The target was small ribosomal subunit protein uS8c, from Viridiplantae.

Target sequence: MHTIADTLTRIRNAQLRKARYVLIPKTNMAKQLVMILSNEGFLEGVEELSQKTQKVSQHFLRVSLPEQSQTTKAKPHVMKVVSRPGCRVYVNCKNIPTPRQNMSVCILSTSKGLLTNKEARLLGVGGEVLCTIW

Starting minibinder: PSEELLSDFMEAVVDRVAEYLKASPGERERVTRDAARELIGRARSRDAVESAFMAIDAGRAYVEEQGGDPDGLAMLDELEERFERLAERKFQ

Predicted complex (target, then binder):
């Protein structure tokens, strides 16, 4: 995986240009991340794609982004990386963040894989806080 | 956007990255500019613009698979910026 941050950056850049889709290289971590984002309503869907050219044979996740209607004035979601190589952030199950922004979600890396703050709390596990989305 | 359209754009992007990496430093801006003009010339609809952006994303994956040459990644960033500006003018 290029990093969780790389995946979020590709998604954010696509949102800023009001794209309907973005391609993410298929890795286990990227798949878990975009599946969570889709289940939480930040993405419209995720499809696996195999693409082949004369020089490239690669597997991708085609991520469908929410339509940004010019009539609704809906704001793009904000995605913030929390844990970085120079500043890792870990929590136990009692200290899982409840982000104060409306409709926000934290994603944690746990022994059970990537989980939202709600899922990690229900399962009683802590982990590394990767990002917050609102 | 069809799989064939995406594949055509991906092939073009990969070829231009390869050309860029082989080019002398003095020729690299021309290669990047020509690549952006090629993509916009082939982008006949907003769906084609989407396929071209996805192809640039795939180009980044290609460069990373080849060892992550920072010059190739930088070229693709500039290509995306140039293409975005051209697409805005073409499809206001």
């Amino acid at each position: 995986m290029h990093t969780i941050a790389d995946t979020l950056t590709r998604i954010r850049n696509a949102q800023l240009r009001k794209a309907r889709y973005v391609l993410i290289p298929k890795t286990n971590m990227a798949k878990q991340l975009v599946m969570i984002l889709s289940n939480e309503g930040f993405l419209e869907g995720v499809e696996e794609l195999s693409q082949k050219t004369q020089k490239v044979s690669q597997h991708f996740l085609r991520v469908s982004l929410p339509e940004q209607s010019q009539t609704t004035k809906a704001k793009p979601h904000v995605m913030k990386v929390v844990s970085r190589p120079g500043c890792r952030v870990y929590v136990n199950c009692k200290n899982i963040p409840t982000p104060r922004q409306n409709m926000s979600v934290c994603i944690l890396s746990t022994s059970k894989g990537l989980l939202t703050n709600k899922e990690a709390r229900l399962l009683g596990v802590g982990g590394e806080v990767l990002c917050t989305i609102w | 956007p069809s799989e064939e359209l995406l594949s055509d754009f991906m092939e073009a992007v990969v070829d231009r990255v390869a050309e860029y990496l082989k080019a002398s430093p003095g020729e690299r801006e021309r290669v990047t500019r020509d690549a952006a003009r090629e993509l916009i010339g082939r982008a006949r609809s907003r769906d084609a613009v989407e396929s071209a952006f996805m192809a640039i994303d795939a180009g980044r994956a290609y460069v990373e698979e080849q060892g992550g040459d920072p010059d190739g990644l930088a070229m693709l960033d500039e290509l995306e910026e140039r293409f975005e500006r051209l697409a805005e003018r073409k499809f206001q």

All structures and binding effects described here were predicted by computation, and none was measured.

The first mutant carried L6S, replacing a leucine in binder helix 1 that packed against target Q51. Bottom line on L6S: predicted binding was essentially unaffected, and the starting design remained the baseline. The serine made no lasting contact with the target. Binder E3 gained a salt bridge to target R20 and took over from binder M54 in packing against target Y21, which may have offset the missing leucine.

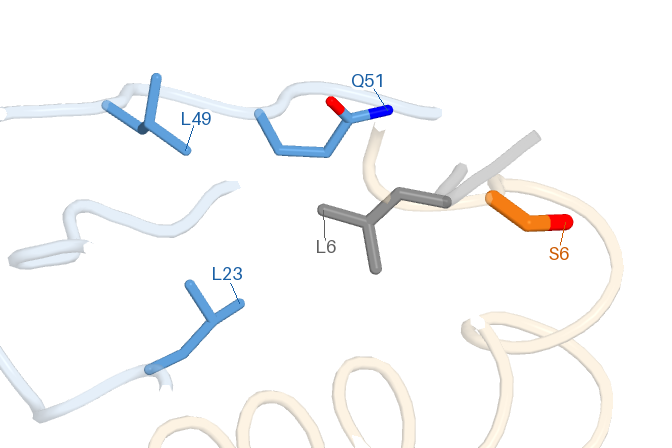
L6S near target L23, L49 and Q51, with the old side chain in gray, the new one in orange and target residues in blue. Here and below, any dashes link polar atoms that lie close in one sampled model; the discussion ignores those that don't recur across predictions.

E64D shortened a glutamate in binder helix 3 that only grazed target H2. Once it was introduced, the modelled binder was neither noticeably tighter nor weaker, and the baseline stood. The aspartate brushed target M1 instead, while binder P1 replaced M54 against target Y21. Swapping one acid for another at the rim of the interface probably put little at stake.

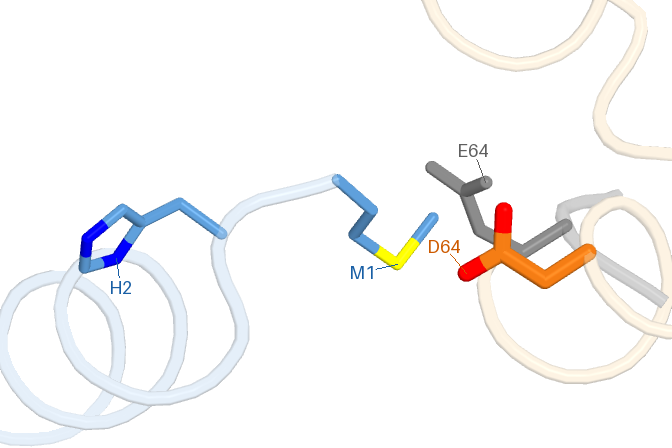
E64D with target M1 and H2.

D57K reversed the charge of a helix 3 aspartate that lay against target L23. The sequence containing it was predicted to bind far more loosely and was dropped. It could not be placed reliably on the target, so the lysine's contacts were unknown. A long, positive side chain may have been a poor match for a spot close to target R17.

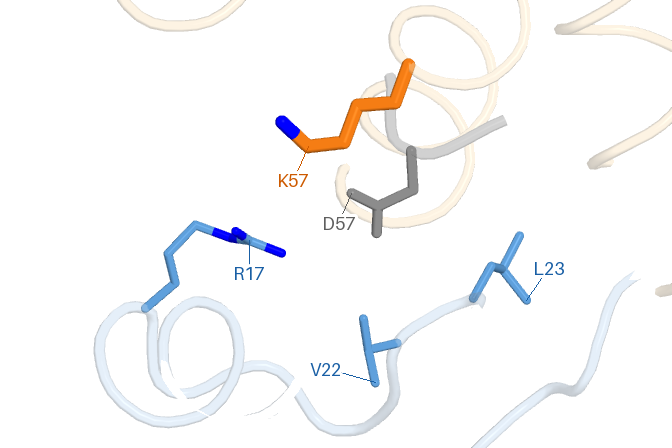
D57K with target R17, V22 and L23.

In binder helix 4, E80 formed a salt bridge with target R17, and the next mutant made it a lysine. E80K greatly weakened predicted binding and was not kept. No dependable bound structure emerged. The likely cause was the loss of the arginine's negative partner, perhaps compounded by repulsion between two positive side chains.

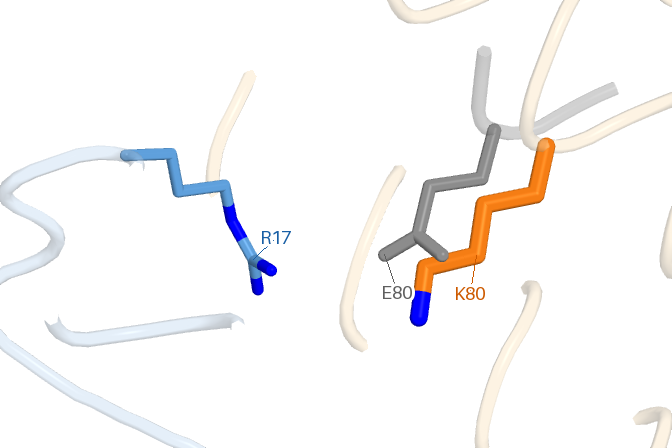
E80K with target R17.

D57I put a branched hydrophobic residue in place of the aspartate beside target L23. What it produced in the prediction was much weaker binding, leaving the baseline unchanged. The binder's position on the target became uncertain. Isoleucine might seem a natural neighbor for leucine, but the result suggested that the aspartate supplied something that hydrophobic packing could not replace.

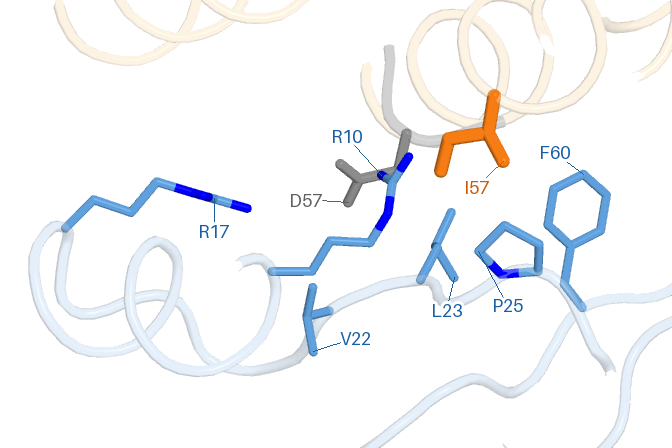
D57I with target R10, R17, V22, L23, P25 and F60.

M10I changed a helix 1 methionine that rested on target Q51 and T53. After this substitution, the binder showed a large gain in predicted affinity, and the mutant became the baseline. The isoleucine touched the same residues, while binder M54 lost contact with target Y21 and binder A61 with target P25. These contacts did not explain the gain. Possibly the less flexible isoleucine fitted the target's surface with a smaller cost in freedom of motion.

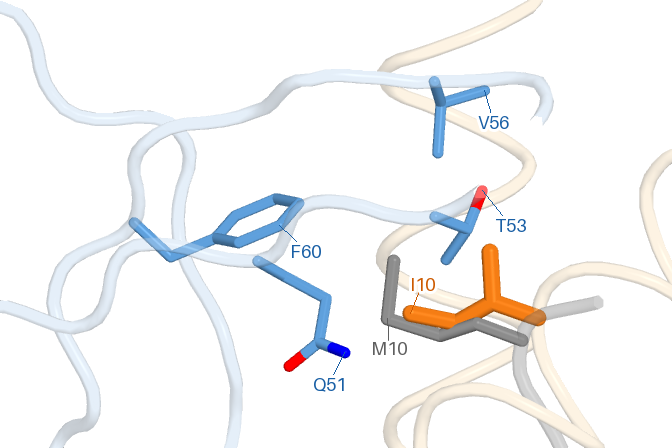
M10I with target Q51, T53, V56 and F60.

On the M10I background, E50K replaced a helix 3 glutamate that packed against target A19 and hydrogen-bonded to the backbone of target R20. Bottom line on E50K: far poorer predicted binding, so it was discarded. The modelled complex was too uncertain to give contacts. A lysine side chain cannot accept a hydrogen bond as a carboxylate does, and it would also have brought positive charge close to the arginine.

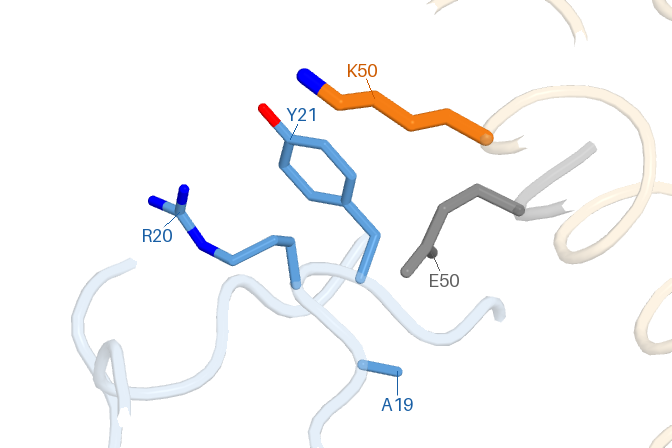
E50K with target A19, R20 and Y21.

F53Q exchanged the helix 3 aromatic ring lying against target R17 for a polar amide. With it in place, the binder was predicted to be weaker, and the baseline was retained. The glutamine only skimmed target R17 and A19. Binder E50 traded its A19 packing and R20 backbone hydrogen bond for a salt bridge to target R20, while binder D57 formed a salt bridge with target R17 and binder E84 packed against it. These additions apparently did not compensate for losing the ring, whose flat, electron-rich face suits an arginine.

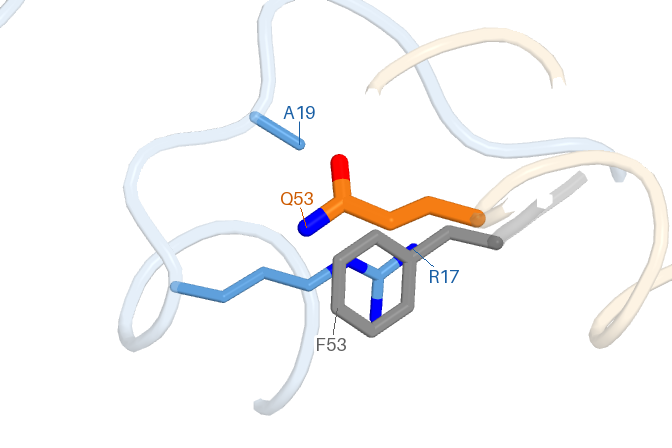
F53Q with target R17 and A19.

L6Y placed a large aromatic residue where the binder's leucine met target Q51. The sequence containing L6Y bound much more loosely in the prediction and was set aside. No trustworthy arrangement of the two proteins was obtained. Since serine had been tolerated here, though before M10I, crowding by the ring seemed a likelier cause than loss of the leucine alone.

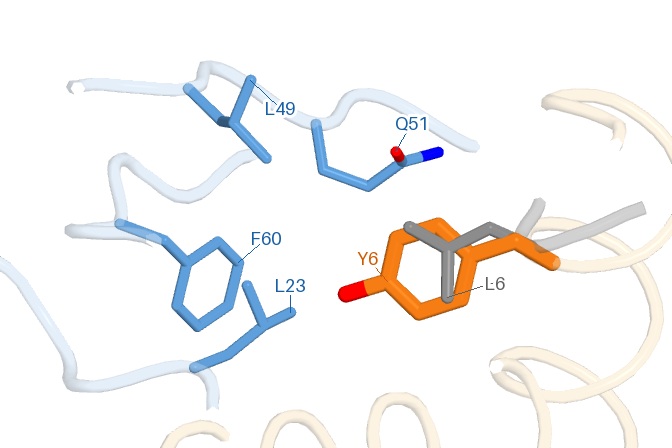
L6Y with target L23, L49, Q51 and F60.

Y62F removed the hydroxyl from a helix 3 tyrosine that leaned on target V56. It had no clear effect on predicted binding and was not adopted. The phenylalanine packed against the same valine, suggesting that the ring provided the useful contact and the hydroxyl contributed little.

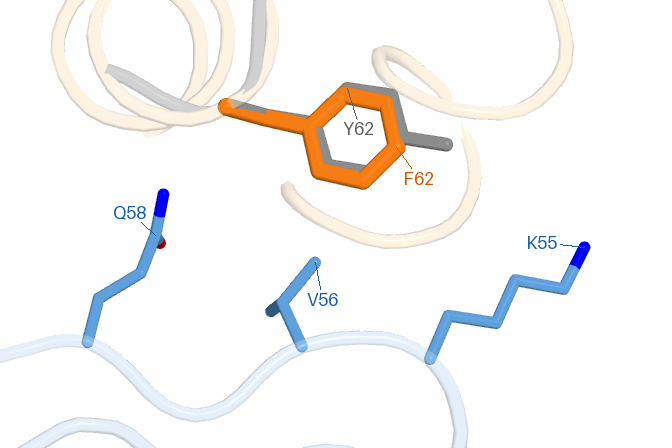
Y62F with target K55, V56 and Q58.

D57A trimmed binder residue 57 to a methyl group. In the M10I baseline, the aspartate both packed against target L23 and hydrogen-bonded to its backbone. What D57A produced was far weaker predicted binding, and it was rejected. The binding mode could not be established. Because alanine is small and uncharged, neither bulk nor repulsion could account for every loss at this position, which pointed to the missing carboxylate.

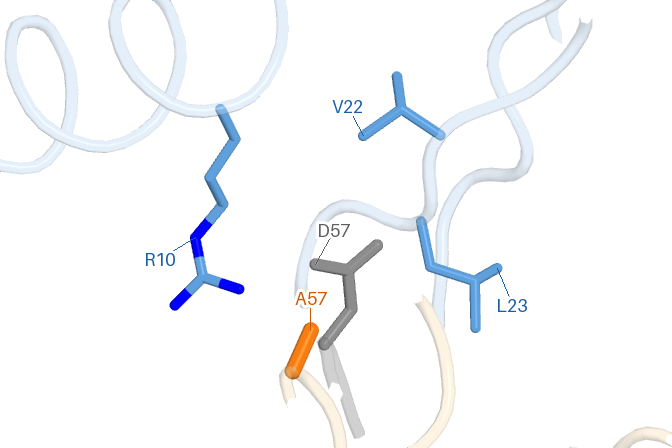
D57A with target R10, V22 and L23.

E80Y put a tyrosine in place of the binder glutamate paired with target R17. After E80Y, predicted affinity fell far below that of the baseline, which stayed as it was. The mutant had no convincing placement on the target. An aromatic ring can stack against arginine, but here it seemed unable to stand in for a negative charge.

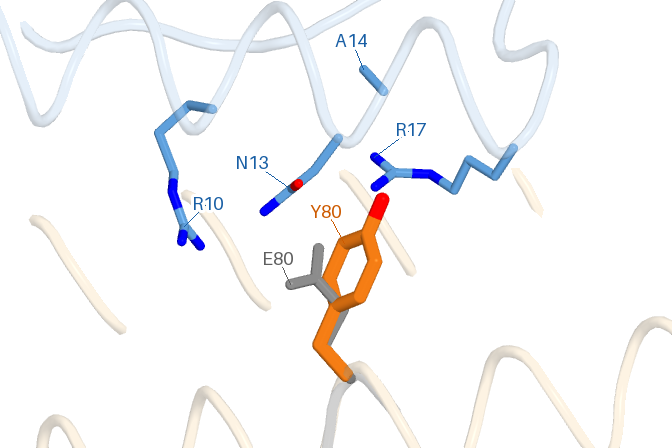
E80Y laid onto the earlier design's pose, with target R10, N13, A14 and R17.

D57M gave the binder a flexible, nonpolar side chain where the aspartate had touched target L23 and bonded to its backbone. Bottom line on D57M: much poorer computed binding, and no change of baseline. Its contacts could not be assigned with confidence. Methionine adapts readily to tight spaces, so the loss again suggested a need for the aspartate's polar chemistry.

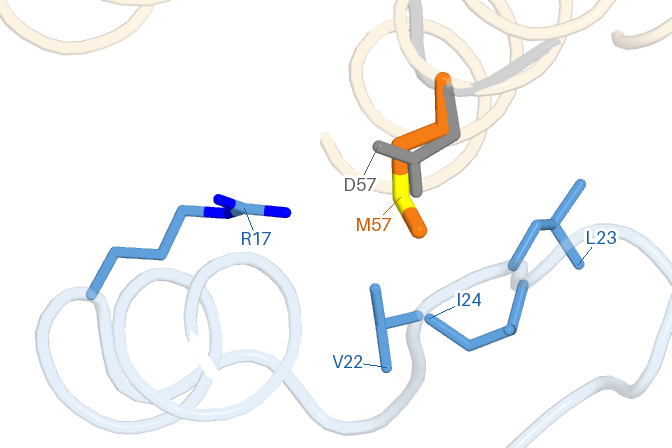
D57M laid onto the earlier design's pose, with target R17, V22, L23 and I24.

A61V enlarged a helix 3 alanine that sat against target F60. Once it was introduced, the design became a weaker binder in the prediction, and alanine was kept. The valine reached target P25 as well as F60, and binder V14 gained contact with target V56, but binder D57 lost its hydrogen bond to the target L23 backbone. The extra bulk may have nudged the helix enough to sacrifice that bond for less valuable packing.

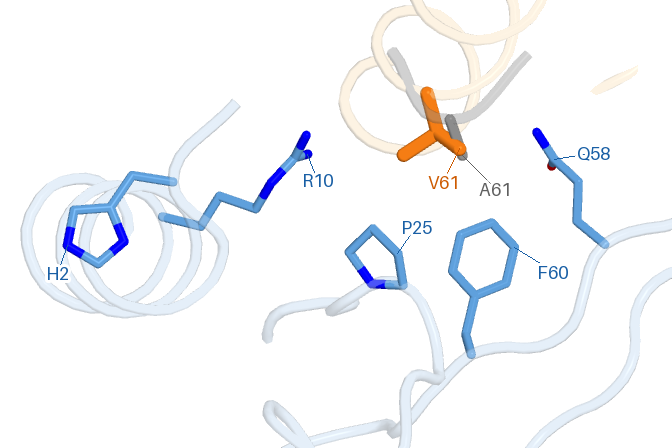
A61V with target H2, R10, P25, Q58 and F60.

D57W installed the largest side chain in place of the binder aspartate that engaged target L23 and its backbone. The sequence containing it was expected to bind far more loosely and went no further. Its bound geometry remained unresolved. Like the other replacements here, tryptophan lacked the carboxylate, and its size may have added a clash.

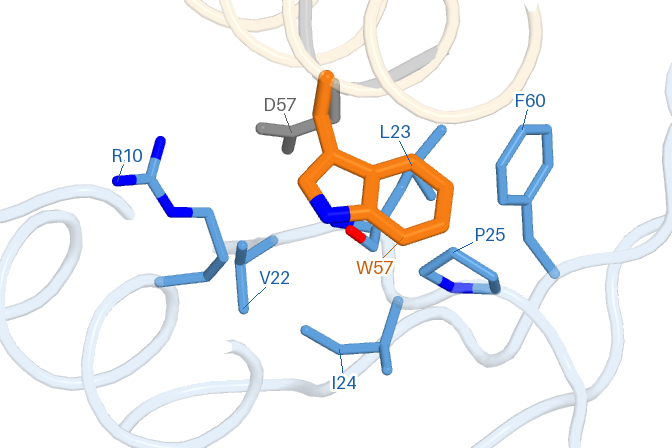
D57W laid onto the earlier design's pose, with target R10, V22, L23, I24, P25 and F60.

E11D shortened a helix 1 glutamate that packed against target T53 and hydrogen-bonded to the backbone of target Q54. The substitution improved predicted binding and joined M10I in the baseline. The aspartate kept the Q54 bond, added hydrogen bonds to target T53 and the K55 backbone, and packed against K55. Binder S7 also came to rest on target T53, and binder E50 on target R20. The shorter side chain probably held its carboxylate at a better distance to gather the hydrogen-bond donors of this loop.

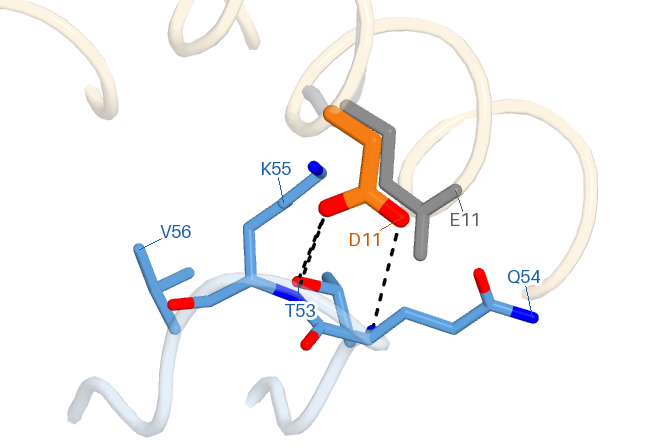
E11D with target T53, Q54, K55 and V56.

With M10I and E11D in place, L6I swapped the binder leucine on target Q51 for its isomer. What this produced was much weaker modelled binding, so leucine stayed. The isoleucine made only glancing contact with target L23 and R62. Binder P1 picked up target Y21 and R62, and binder E3 reached target L49, but binder I10 left target Q51, binder E50 stopped packing against target R20, and binder D57 lost its backbone hydrogen bond to target L23. Branching close to the backbone may have shifted the binder's seating, so that shape mattered more here than hydrophobicity.

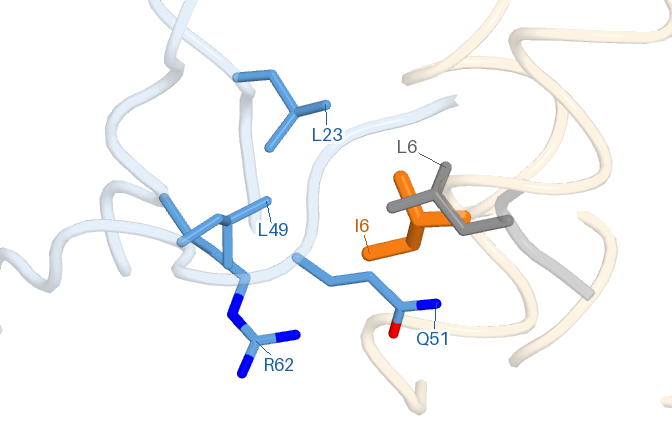
L6I with target L23, L49, Q51 and R62.

E80M replaced the binder glutamate, by now salt-bridged to both target R10 and R17, with a neutral residue of similar length. After E80M, the binder showed a large loss in predicted affinity relative to the baseline, and the substitution was not kept. The methionine hardly reached either arginine. Together with the lysine and tyrosine results, this suggested that the position depended on negative charge.

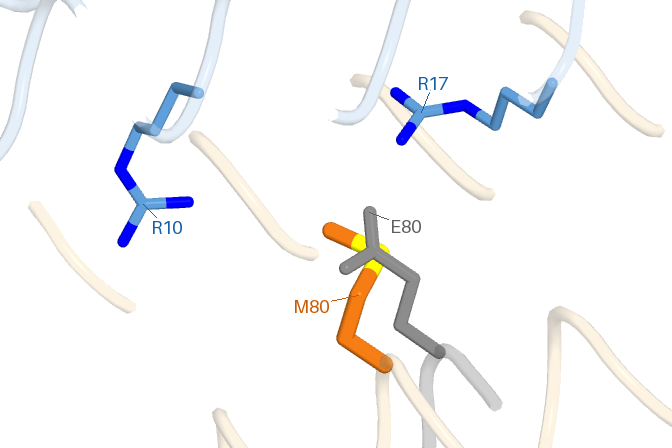
E80M with target R10 and R17.

The best design overall carried M10I and E11D and was predicted to bind far better than the starting design, with a confidently modelled interface.

Final sequence: PSEELLSDFIDAVVDRVAEYLKASPGERERVTRDAARELIGRARSRDAVESAFMAIDAGRAYVEEQGGDPDGLAMLDELEERFERLAERKFQ

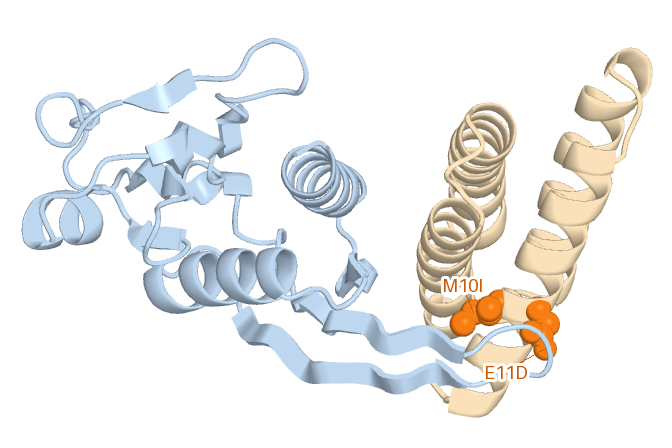
The whole final complex, with the target in pale blue, the binder in pale orange and the side chains that differ from the start as orange spheres.

Against this target, the predictions favored binder acids placed to meet arginines and exposed backbone. E80 paired with target R10 and R17, D57 bonded to the backbone of target L23, and E50 to that of target R20. Every replacement tried at these positions was strongly disfavored, though none was another acid. At binder position 11, aspartate suited the target's T53 to K55 loop better than glutamate. Binder D15 and D47 also formed salt bridges, with target K55 and R20 respectively, but were not varied.

For packing, the predictions favored isoleucine over methionine at binder position 10, against target Q51 and T53, an aromatic ring at 53, against target R17, and a small residue at 61, against target F60. Binder position 62 accepted tyrosine or phenylalanine on target V56, and position 64 accepted either acid. Leucine suited binder position 6, with serine tolerated in the starting design.

The changes to avoid, on these predictions, were positive charge at binder position 50, loss of the carboxylate at 57 or 80, tyrosine or isoleucine at 6, glutamine at 53 and valine at 61. Extra contacts offered no assurance of better predicted binding when they came at the cost of a hydrogen bond to the target's backbone.